How does a protein grip a surface that offers short stretches of helix, exposed backbone and scattered charges? It has to cover the nonpolar patches while finding partners for the polar groups it buries. Our target is a bacterial OmpA-like domain-containing protein, and our binder is a nanobody. Every structure and binding effect described here comes from computation, and none from measurement.

The target: MIDLPADILFDFDKAILRADAEQSLRKAAELLGSYPTAPVKVNGHTDGKGSDAYNDPLSLRRAQAVATWLKKNSGRGSTVAGLGKRRPVADNANADGSDNPDGRQRNRRVEIVIQPAAPKAATQE

The starting nanobody: QVQLQESGGGLVQAGGSLRLSCAASAANFSSYDMGWYRQAPGKERAAAAAAFSDGETVAADSVKGRFTISRDNAKNTVYLQMNSLKPEDTAVYYCAAWLEEDKDYGYWGQGTQVTVSS

Predicted complex (target, then binder):
């Protein structure tokens, strides 16, 4: 699993890849090359700010931008999902209820997941 | 304040088509992003397609090529044309609206049931 911070990939609240995102995306593509037959899923995530109505389509749009880049630049196909704010990896707020910007930044991410492989050689022998 | 009302759901055989409509009561409808979401039994509600106020659309991979979202700003209405329906498309479909500048607050319709029989 490869986590890419959204702030490196996109401008605030946008889904168009920044020009300088390419370095991180090329490193991700190199790692995927080590698993050439595994299915790949690209999951978009947001922080906890905003409604599900706002966050789900944003996360989907971001995941699609990454998946499109991978297909165009490495030939690797993937499936996409927008998970909105439902799968945090860090607390969006501190225990006292105050905002946690560092946690929110960690939650703003695109995951590139190497799926559990289908049996590799059942049909290739 | 926005109120949303879905219509057009129902029972359809696999391979069939339906067109969902969502009528919105909004003074500045063209400024809203709009979307169709669905919740199948036992699953989380998830976006199926969205039409942003800037004219861009997105669709989940599971419906891409089969579902088309569109909007008619003159009628304050967003549509979901659903073609080549499959039993796995069975769900309650919800219309939603939101503004980028007010992302903490989204408006939801009551939902309309779509059932696809094999």
């Amino acid at each position: 699993m490869i986590d890419l911070p959204a702030d490196i990939l996109f401008d605030f609240d946008k889904a168009i890849l920044r020009a300088d995102a390419e370095q991180s995306l090329r490193k991700a593509a190199e790692l995927l090359g080590s698993y050439p037959t595994a299915p790949v899923k690209v999951n978009g995530h947001t922080d906890g700010k905003g409604s599900d109505a706002y966050n789900d389509p944003l996360s989907l749009r971001r995941a699609q931008a990454v998946a499109t880049w991978l297909k165009k630049n490495s030939g690797r196909g993937s499936t996409v999902a927008g998970l909105g704010k439902r799968r945090p990896v860090a607390d969006n707020a501190n225990a006292d209820g105050s905002d946690n910007p560092d946690g929110r930044q960690r939650n703003r991410r695109v995951e590139i997941v190497i799926q559990p492989a289908a049996p590799k050689a059942a049909t290739q022998e | 304040q926005v109120q949303l009302q879905e219509s057009g759901g129902g029972l359809v055989q696999a391979g069939g088509s339906l067109r969902l409509s969502c009528a919105a009561s909004a003074a500045n409808f063209s400024s809203y992003d709009m979307g169709w979401y669905r919740q199948a039994p036992g699953k989380e509600r998830a976006a199926a397609a969205a039409a942003f106020s800037d004219g861009e659309t997105v669709a989940a991979d599971s419906v891409k090529g089969r579902f088309t979202i569109s909007r008619d700003n003159a009628k304050n209405t967003v549509y979901l044309q659903m073609n080549s329906l499959k039993p796995e498309d069975t769900a309650v479909y919800y219309c939603a609206a939101w503004l980028e500048e007010d992302k903490d607050y989204g408006y939801w319709g009551q939902g309309t049931q779509v059932t696809v029989s094999s």

Numbering runs sequentially along each chain, without an antibody scheme. On the target, Ala53, Tyr54, Pro57, Leu60 and Arg61 are helical, while Asp13 and Lys49 to Ser51 lie in loops. Each step alters the nanobody's parent sequence, meaning the best design so far, and only an improvement is carried forward.

## Step 1: Two CDR2 side chains

The binder's Phe52 rests on the target's Pro57 and Arg61, and its Glu56 forms a salt bridge with that arginine. Does Phe52Val/Glu56Asp impair binding? Yes, binding is predicted to suffer. No reliable complex emerges. Both side chains get shorter, so lost reach is a possible cause.

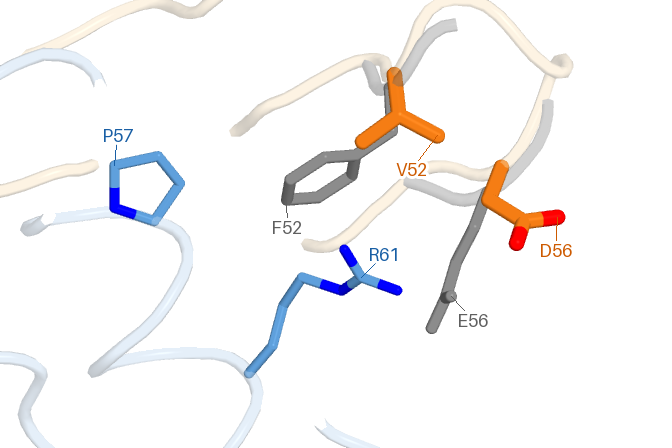
Phe52Val/Glu56Asp beside the target's Pro57 and Arg61, with old side chains gray, new ones orange and target residues blue. Throughout, dashed lines are the polar contacts of just the one model drawn; the discussion ignores those that don't recur across predictions.

## Step 2: Tryptophan and aspartate in CDR3

The binder's Trp98 lies against the target's Ala53, Tyr54 and Pro57, while its Asp104 hydrogen-bonds to the target's Gly50 backbone. Is Trp98Ile/Asp104His likely to improve, impair or maintain binding? It likely impairs it. The nanobody's placement becomes uncertain, and either the missing broad ring or the missing carboxylate could be responsible.

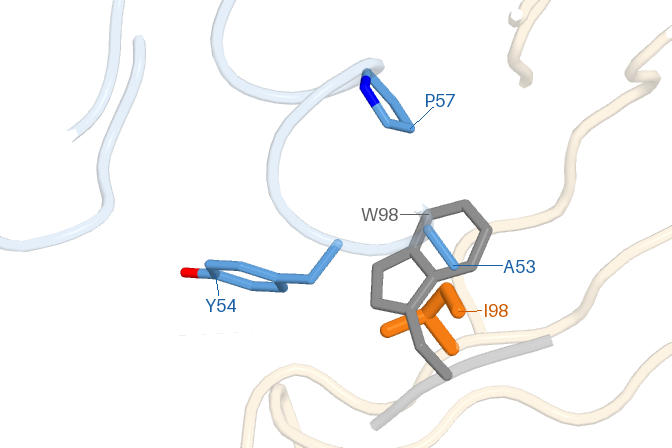
Trp98Ile with the target's Ala53, Tyr54 and Pro57.

## Step 3: Valine and lysine

The binder's Val58, in CDR2, touches the target's Leu60 and Arg61. Its Lys103, in CDR3, pairs with the target's Asp13, leans on Tyr54 and makes backbone hydrogen bonds to Ser51. Would Val58Thr/Lys103Phe bind better or worse than the parent sequence? Worse, by prediction, with no settled binding mode. A hydroxyl may suit the nonpolar contact poorly, or a rigid ring may not fit where a flexible chain lay.

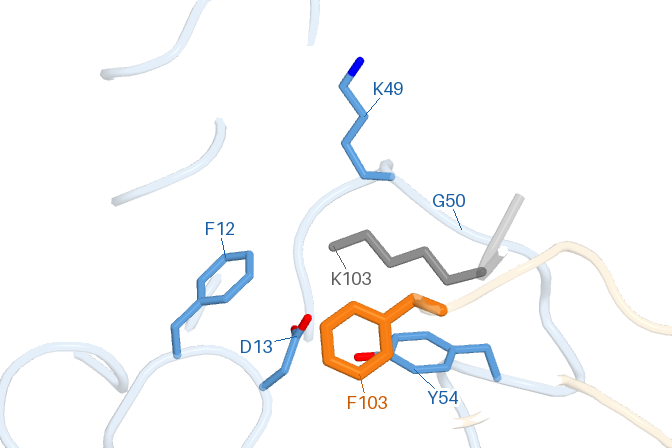
Lys103Phe, overlaid on the earlier pose, with the target's Asp13, Lys49 and Tyr54.

## Step 4: Positions 54 and 59

In CDR2, Asp54 makes a salt bridge with the target's Arg61, and Ala59 grazes the target's Leu60. If we introduce Asp54Leu/Ala59Met, should we expect improvement? No, expect a decline. The model finds no convincing arrangement, perhaps because a charge partner disappears, perhaps because methionine needs more room.

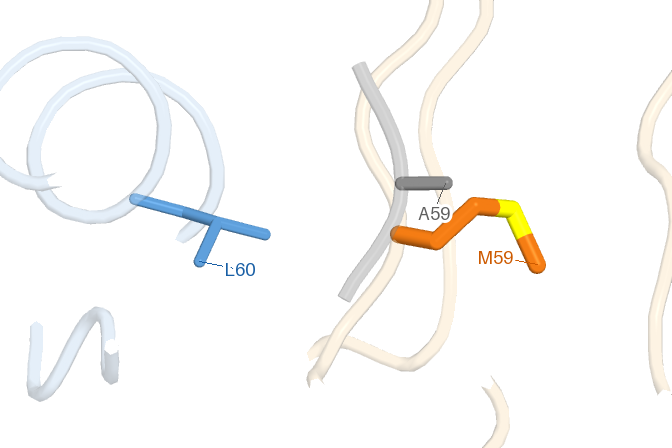
Ala59Met beside the target's Leu60.

## Step 5: Position 104 alone

Recall that the binder's Asp104 bonds to the target's Gly50 backbone. Does Asp104Leu impair binding? Yes, according to the prediction, and the pose becomes unreliable. This time we can assign the effect to one change. Leucine resembles aspartate in shape but cannot accept a hydrogen bond, which suggests that this bond matters.

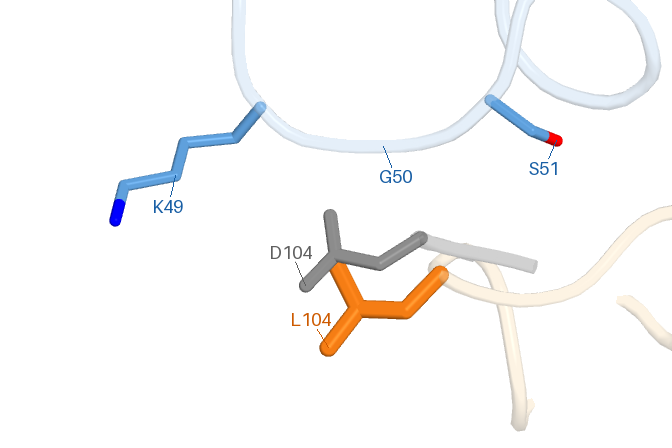
Asp104Leu with the target's Lys49, Gly50 and Ser51.

## Step 6: Methionine in CDR2

Return to the binder's Phe52, on the target's Pro57 and Arg61, and its Glu56, paired with Arg61. What would you estimate for Phe52Met/Glu56Asp? It likely improves binding, and becomes the parent sequence. Met52 lies against the target's Arg61, and the binder's Asp56 keeps the salt bridge. The binder's Asp54 loses its own bridge, and its framework Tyr37 and Trp108 shed some packing.

Step 1 shared Glu56Asp, so methionine is favored over valine here, probably because it can reach along the arginine. We cannot divide the gain over the parent sequence between the two changes.

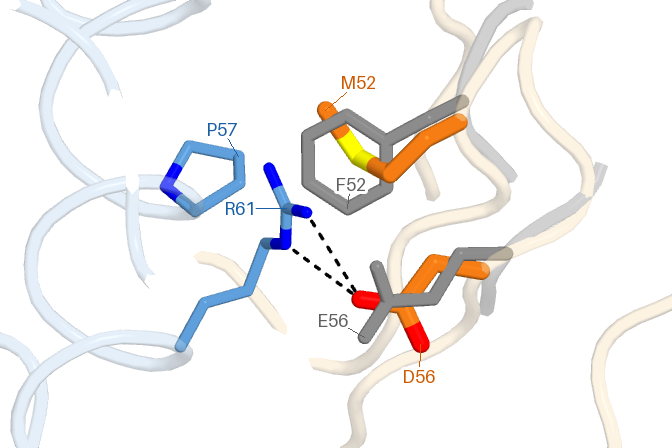
Phe52Met/Glu56Asp with the target's Pro57 and Arg61.

## Step 7: Two charges in CDR3

The binder's Glu100 sits near the like-charged target Asp13. Its Lys103 pairs with that aspartate and packs against the target's Gly50 and Tyr54. Would Glu100Gly/Lys103Ser bind better or worse? Far worse, in the model, which cannot place it dependably. Serine offers little packing surface and glycine may loosen the loop, plausibly outweighing any relief from repulsion.

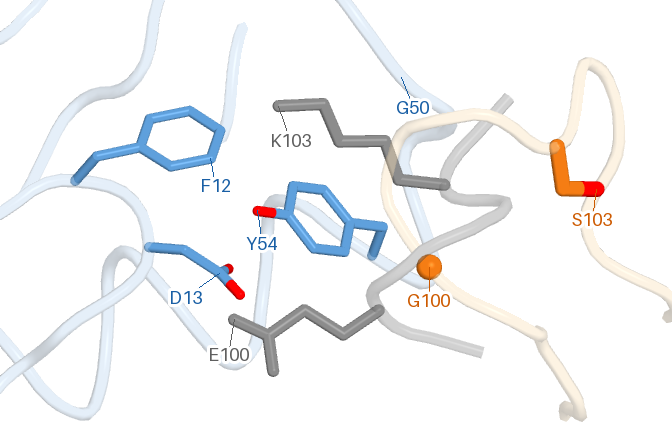
Glu100Gly/Lys103Ser with the target's Asp13, Gly50 and Tyr54.

## Step 8: Positions 103 and 106

The binder's Lys103 still bridges to the target's Asp13, and its Gly106 brushes the target's Ser51 and Ala53. Should we expect Lys103Met/Gly106Ala to help? Yes, improvement is expected, and both changes are kept. Met103 gives up the salt bridge, packs on the target's Lys49 and Tyr54, and preserves the backbone bonds to Ser51. Ala106 makes only glancing contact, though it might stiffen CDR3. A long, flexible chain at 103 seems to matter more than charge, but neither change is tested alone.

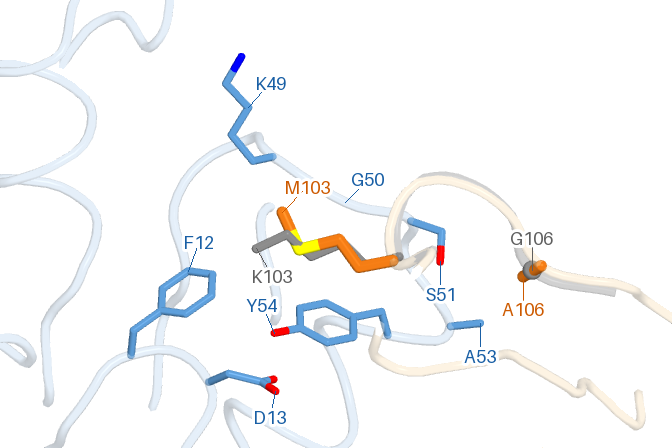
Lys103Met/Gly106Ala with the target's Asp13, Lys49, Ser51, Ala53 and Tyr54.

## Step 9: A position in CDR1

The binder's Asp33 has no lasting contact with the target. Does Asp33Ser impair binding? No, it is predicted to improve it, and the serine stays. Ser33 makes no steady contact either, although the binder's Glu100 now packs on the target's Tyr54. The effect may be indirect; the contacts do not explain it.

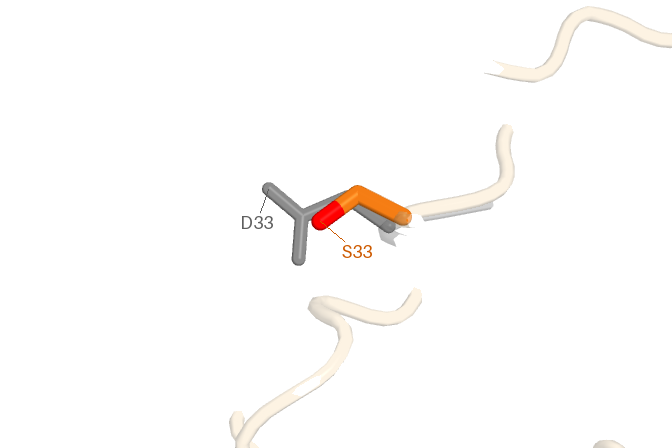
Asp33Ser, with no target residue near enough to draw.

## Step 10: Redistributing bulk in CDR2

The binder's Ala50 touches the target's Pro57, and its Val58 now spans Pro57, Leu60 and Arg61. Will Ala50Leu/Val58Gly improve, impair or maintain binding? It likely impairs it severely, leaving no trustworthy pose. Leucine may crowd the proline, while glycine removes a side chain that covered the helix.

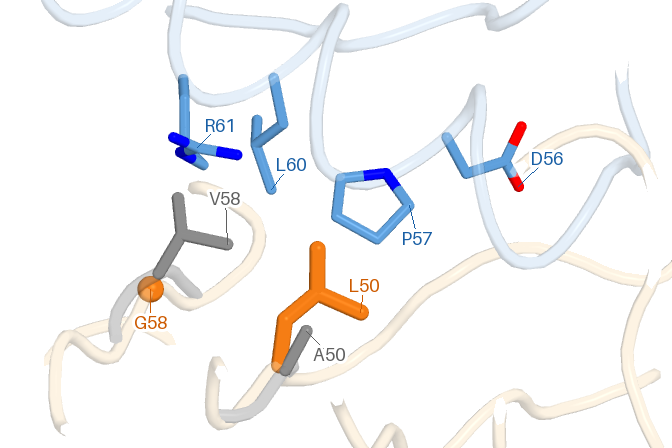
Ala50Leu/Val58Gly, overlaid on the earlier pose, with the target's Pro57, Leu60 and Arg61.

## Step 11: Positions 50 and 100

The binder's Ala50 meets the target's Pro57, and its Glu100 meets the target's Tyr54. Would Ala50Leu/Glu100Ile do better or worse than the parent sequence? Predicted binding is much worse, and the complex is ill defined. The leucine shared with step 10 draws suspicion, though isoleucine may contribute.

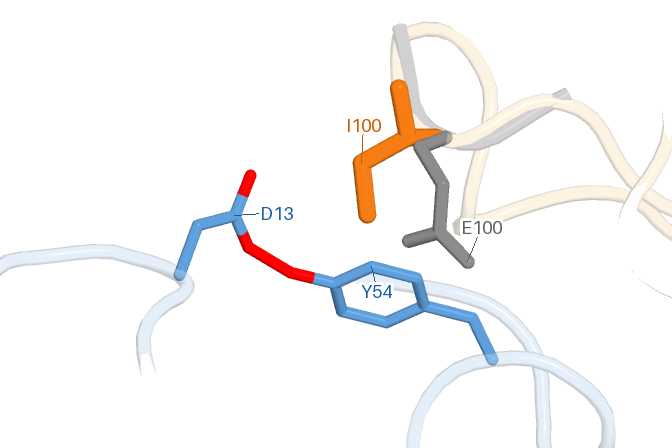
Glu100Ile, overlaid on the earlier pose, with the target's Asp13 and Tyr54.

## Step 12: Two alanines

Besides Ala50 on the target's Pro57, consider the binder's Ala106, just reaching the target's Ser51 and Ala53. If we introduce Ala50Ile/Ala106Gly, should we expect a gain? No, expect a steep decline, again without a credible pose. Every enlargement at 50 has fared badly, suggesting a tight space, but each came with a second change.

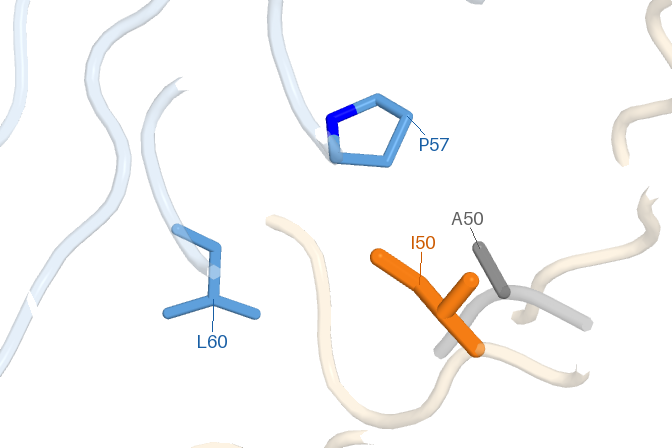
Ala50Ile with the target's Pro57 and Leu60.

## Step 13: Glutamate and tyrosine in CDR3

The binder's Glu100 packs on the target's Tyr54, while its Tyr105 makes no steady contact. Does Glu100Ala/Tyr105Arg impair binding? No, modelled binding improves, and both changes join the parent sequence. Ala100 just skims the target's Asp13, and Arg105 finds no regular partner. The target's Gln64 trades a hydrogen bond with the binder's Lys64 for one with its Ala59 backbone, and the binder's Ala47 stops packing on the target's Asp56. Less negative charge near the target's Asp13 may help, although steps 7 and 11 show that removing this glutamate guarantees nothing.

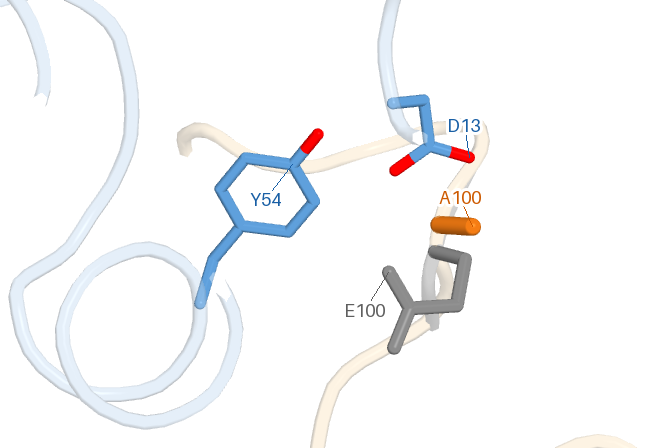
Glu100Ala with the target's Asp13 and Tyr54.

## Step 14: Two aspartates

The binder's Asp56 pairs with the target's Arg61, and its Asp104 bonds to the target's Gly50 backbone. What is your estimate for Asp56Asn/Asp104Ile? It likely impairs binding. Asn56 hardly reaches the target's Arg61, Ile104 only brushes Gly50 and Ser51, and the binder's Met103 loses its contact with Gly50. Giving up two polar anchors probably explains the decline.

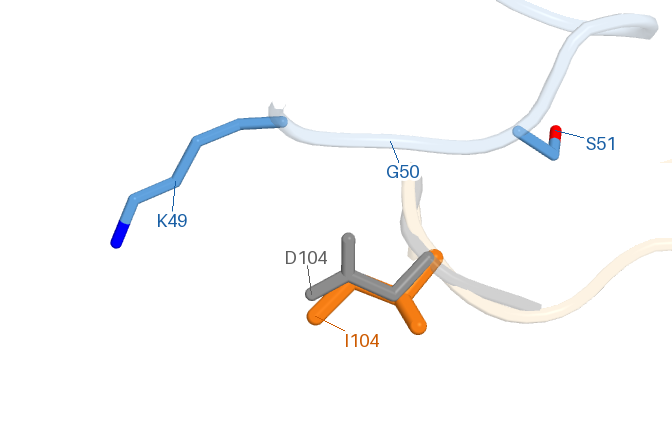
Asp104Ile with the target's Lys49, Gly50 and Ser51.

## Step 15: Glycine and proline

The binder's Ala59 backbone bonds to the target's Gln64, and its Trp98 covers the target's Ala53, Tyr54 and Pro57. Would Ala59Gly/Trp98Pro bind better or worse? Far worse, by computation, with no clear docking geometry. As in step 2, the large ring is gone, and both new residues may also disturb the backbone.

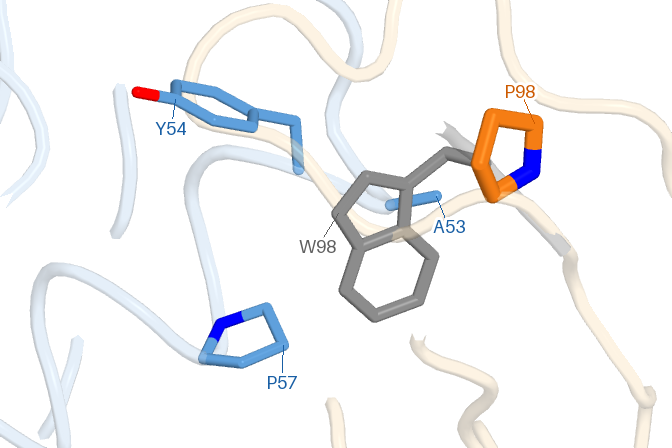
Trp98Pro, overlaid on the earlier pose, with the target's Ala53, Tyr54 and Pro57.

## Step 16: Positions 58 and 104

The binder's Val58 sits on the target's Pro57, Leu60 and Arg61, and its Asp104 holds the target's Gly50 backbone. Should Val58Phe/Asp104Thr bring improvement? No, expect a large decline. The pose is again uncertain. Phenylalanine may be too bulky against the helix, and threonine may not reproduce aspartate's hydrogen bond.

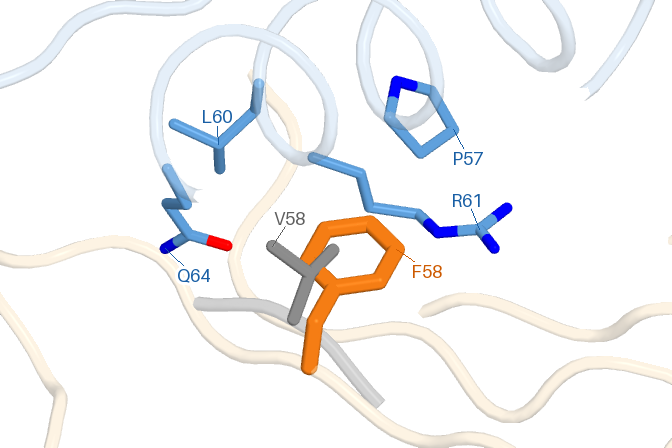
Val58Phe with the target's Pro57, Leu60, Arg61 and Gln64.

## What does this target want?

The best design comes from step 13 and carries Asp33Ser/Phe52Met/Glu56Asp/Glu100Ala/Lys103Met/Tyr105Arg/Gly106Ala. It is predicted to bind far better than the start, with a confidently modelled interface.

Its sequence: QVQLQESGGGLVQAGGSLRLSCAASAANFSSYSMGWYRQAPGKERAAAAAAMSDGDTVAADSVKGRFTISRDNAKNTVYLQMNSLKPEDTAVYYCAAWLAEDMDRAYWGQGTQVTVSS

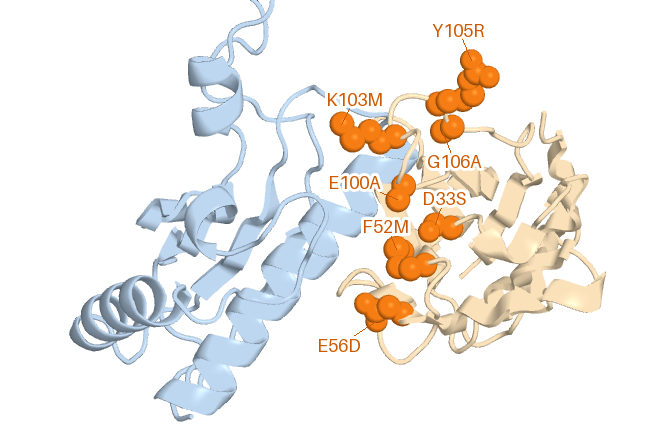
The final complex, with the target pale blue, the binder pale orange and side chains that differ from the start as orange spheres.

The predictions favor close-fitting nonpolar cover for the target's helical surface: a broad tryptophan at binder position 98, a small alanine at 50 and valine at 58. They favor flexible methionines at 52 and 103, lying along the target's Arg61 and Lys49. Around these, the binder's Asp56 pairs with the target's Arg61, its Asp104 with the Gly50 backbone, and its 103 backbone with Ser51. The framework contributes too, though it goes untested: Tyr37 and Trp108 meet the target's Ala53, Glu44 meets Arg86 and Arg87, and Asp61 meets Val80.

The predictions argue against replacing the binder's Asp104 and, less directly because those changes came in pairs, against enlarging Ala50, shrinking Trp98 or altering Val58. At the edges, they favor a binder with fewer acidic side chains, keeping those that have a definite partner.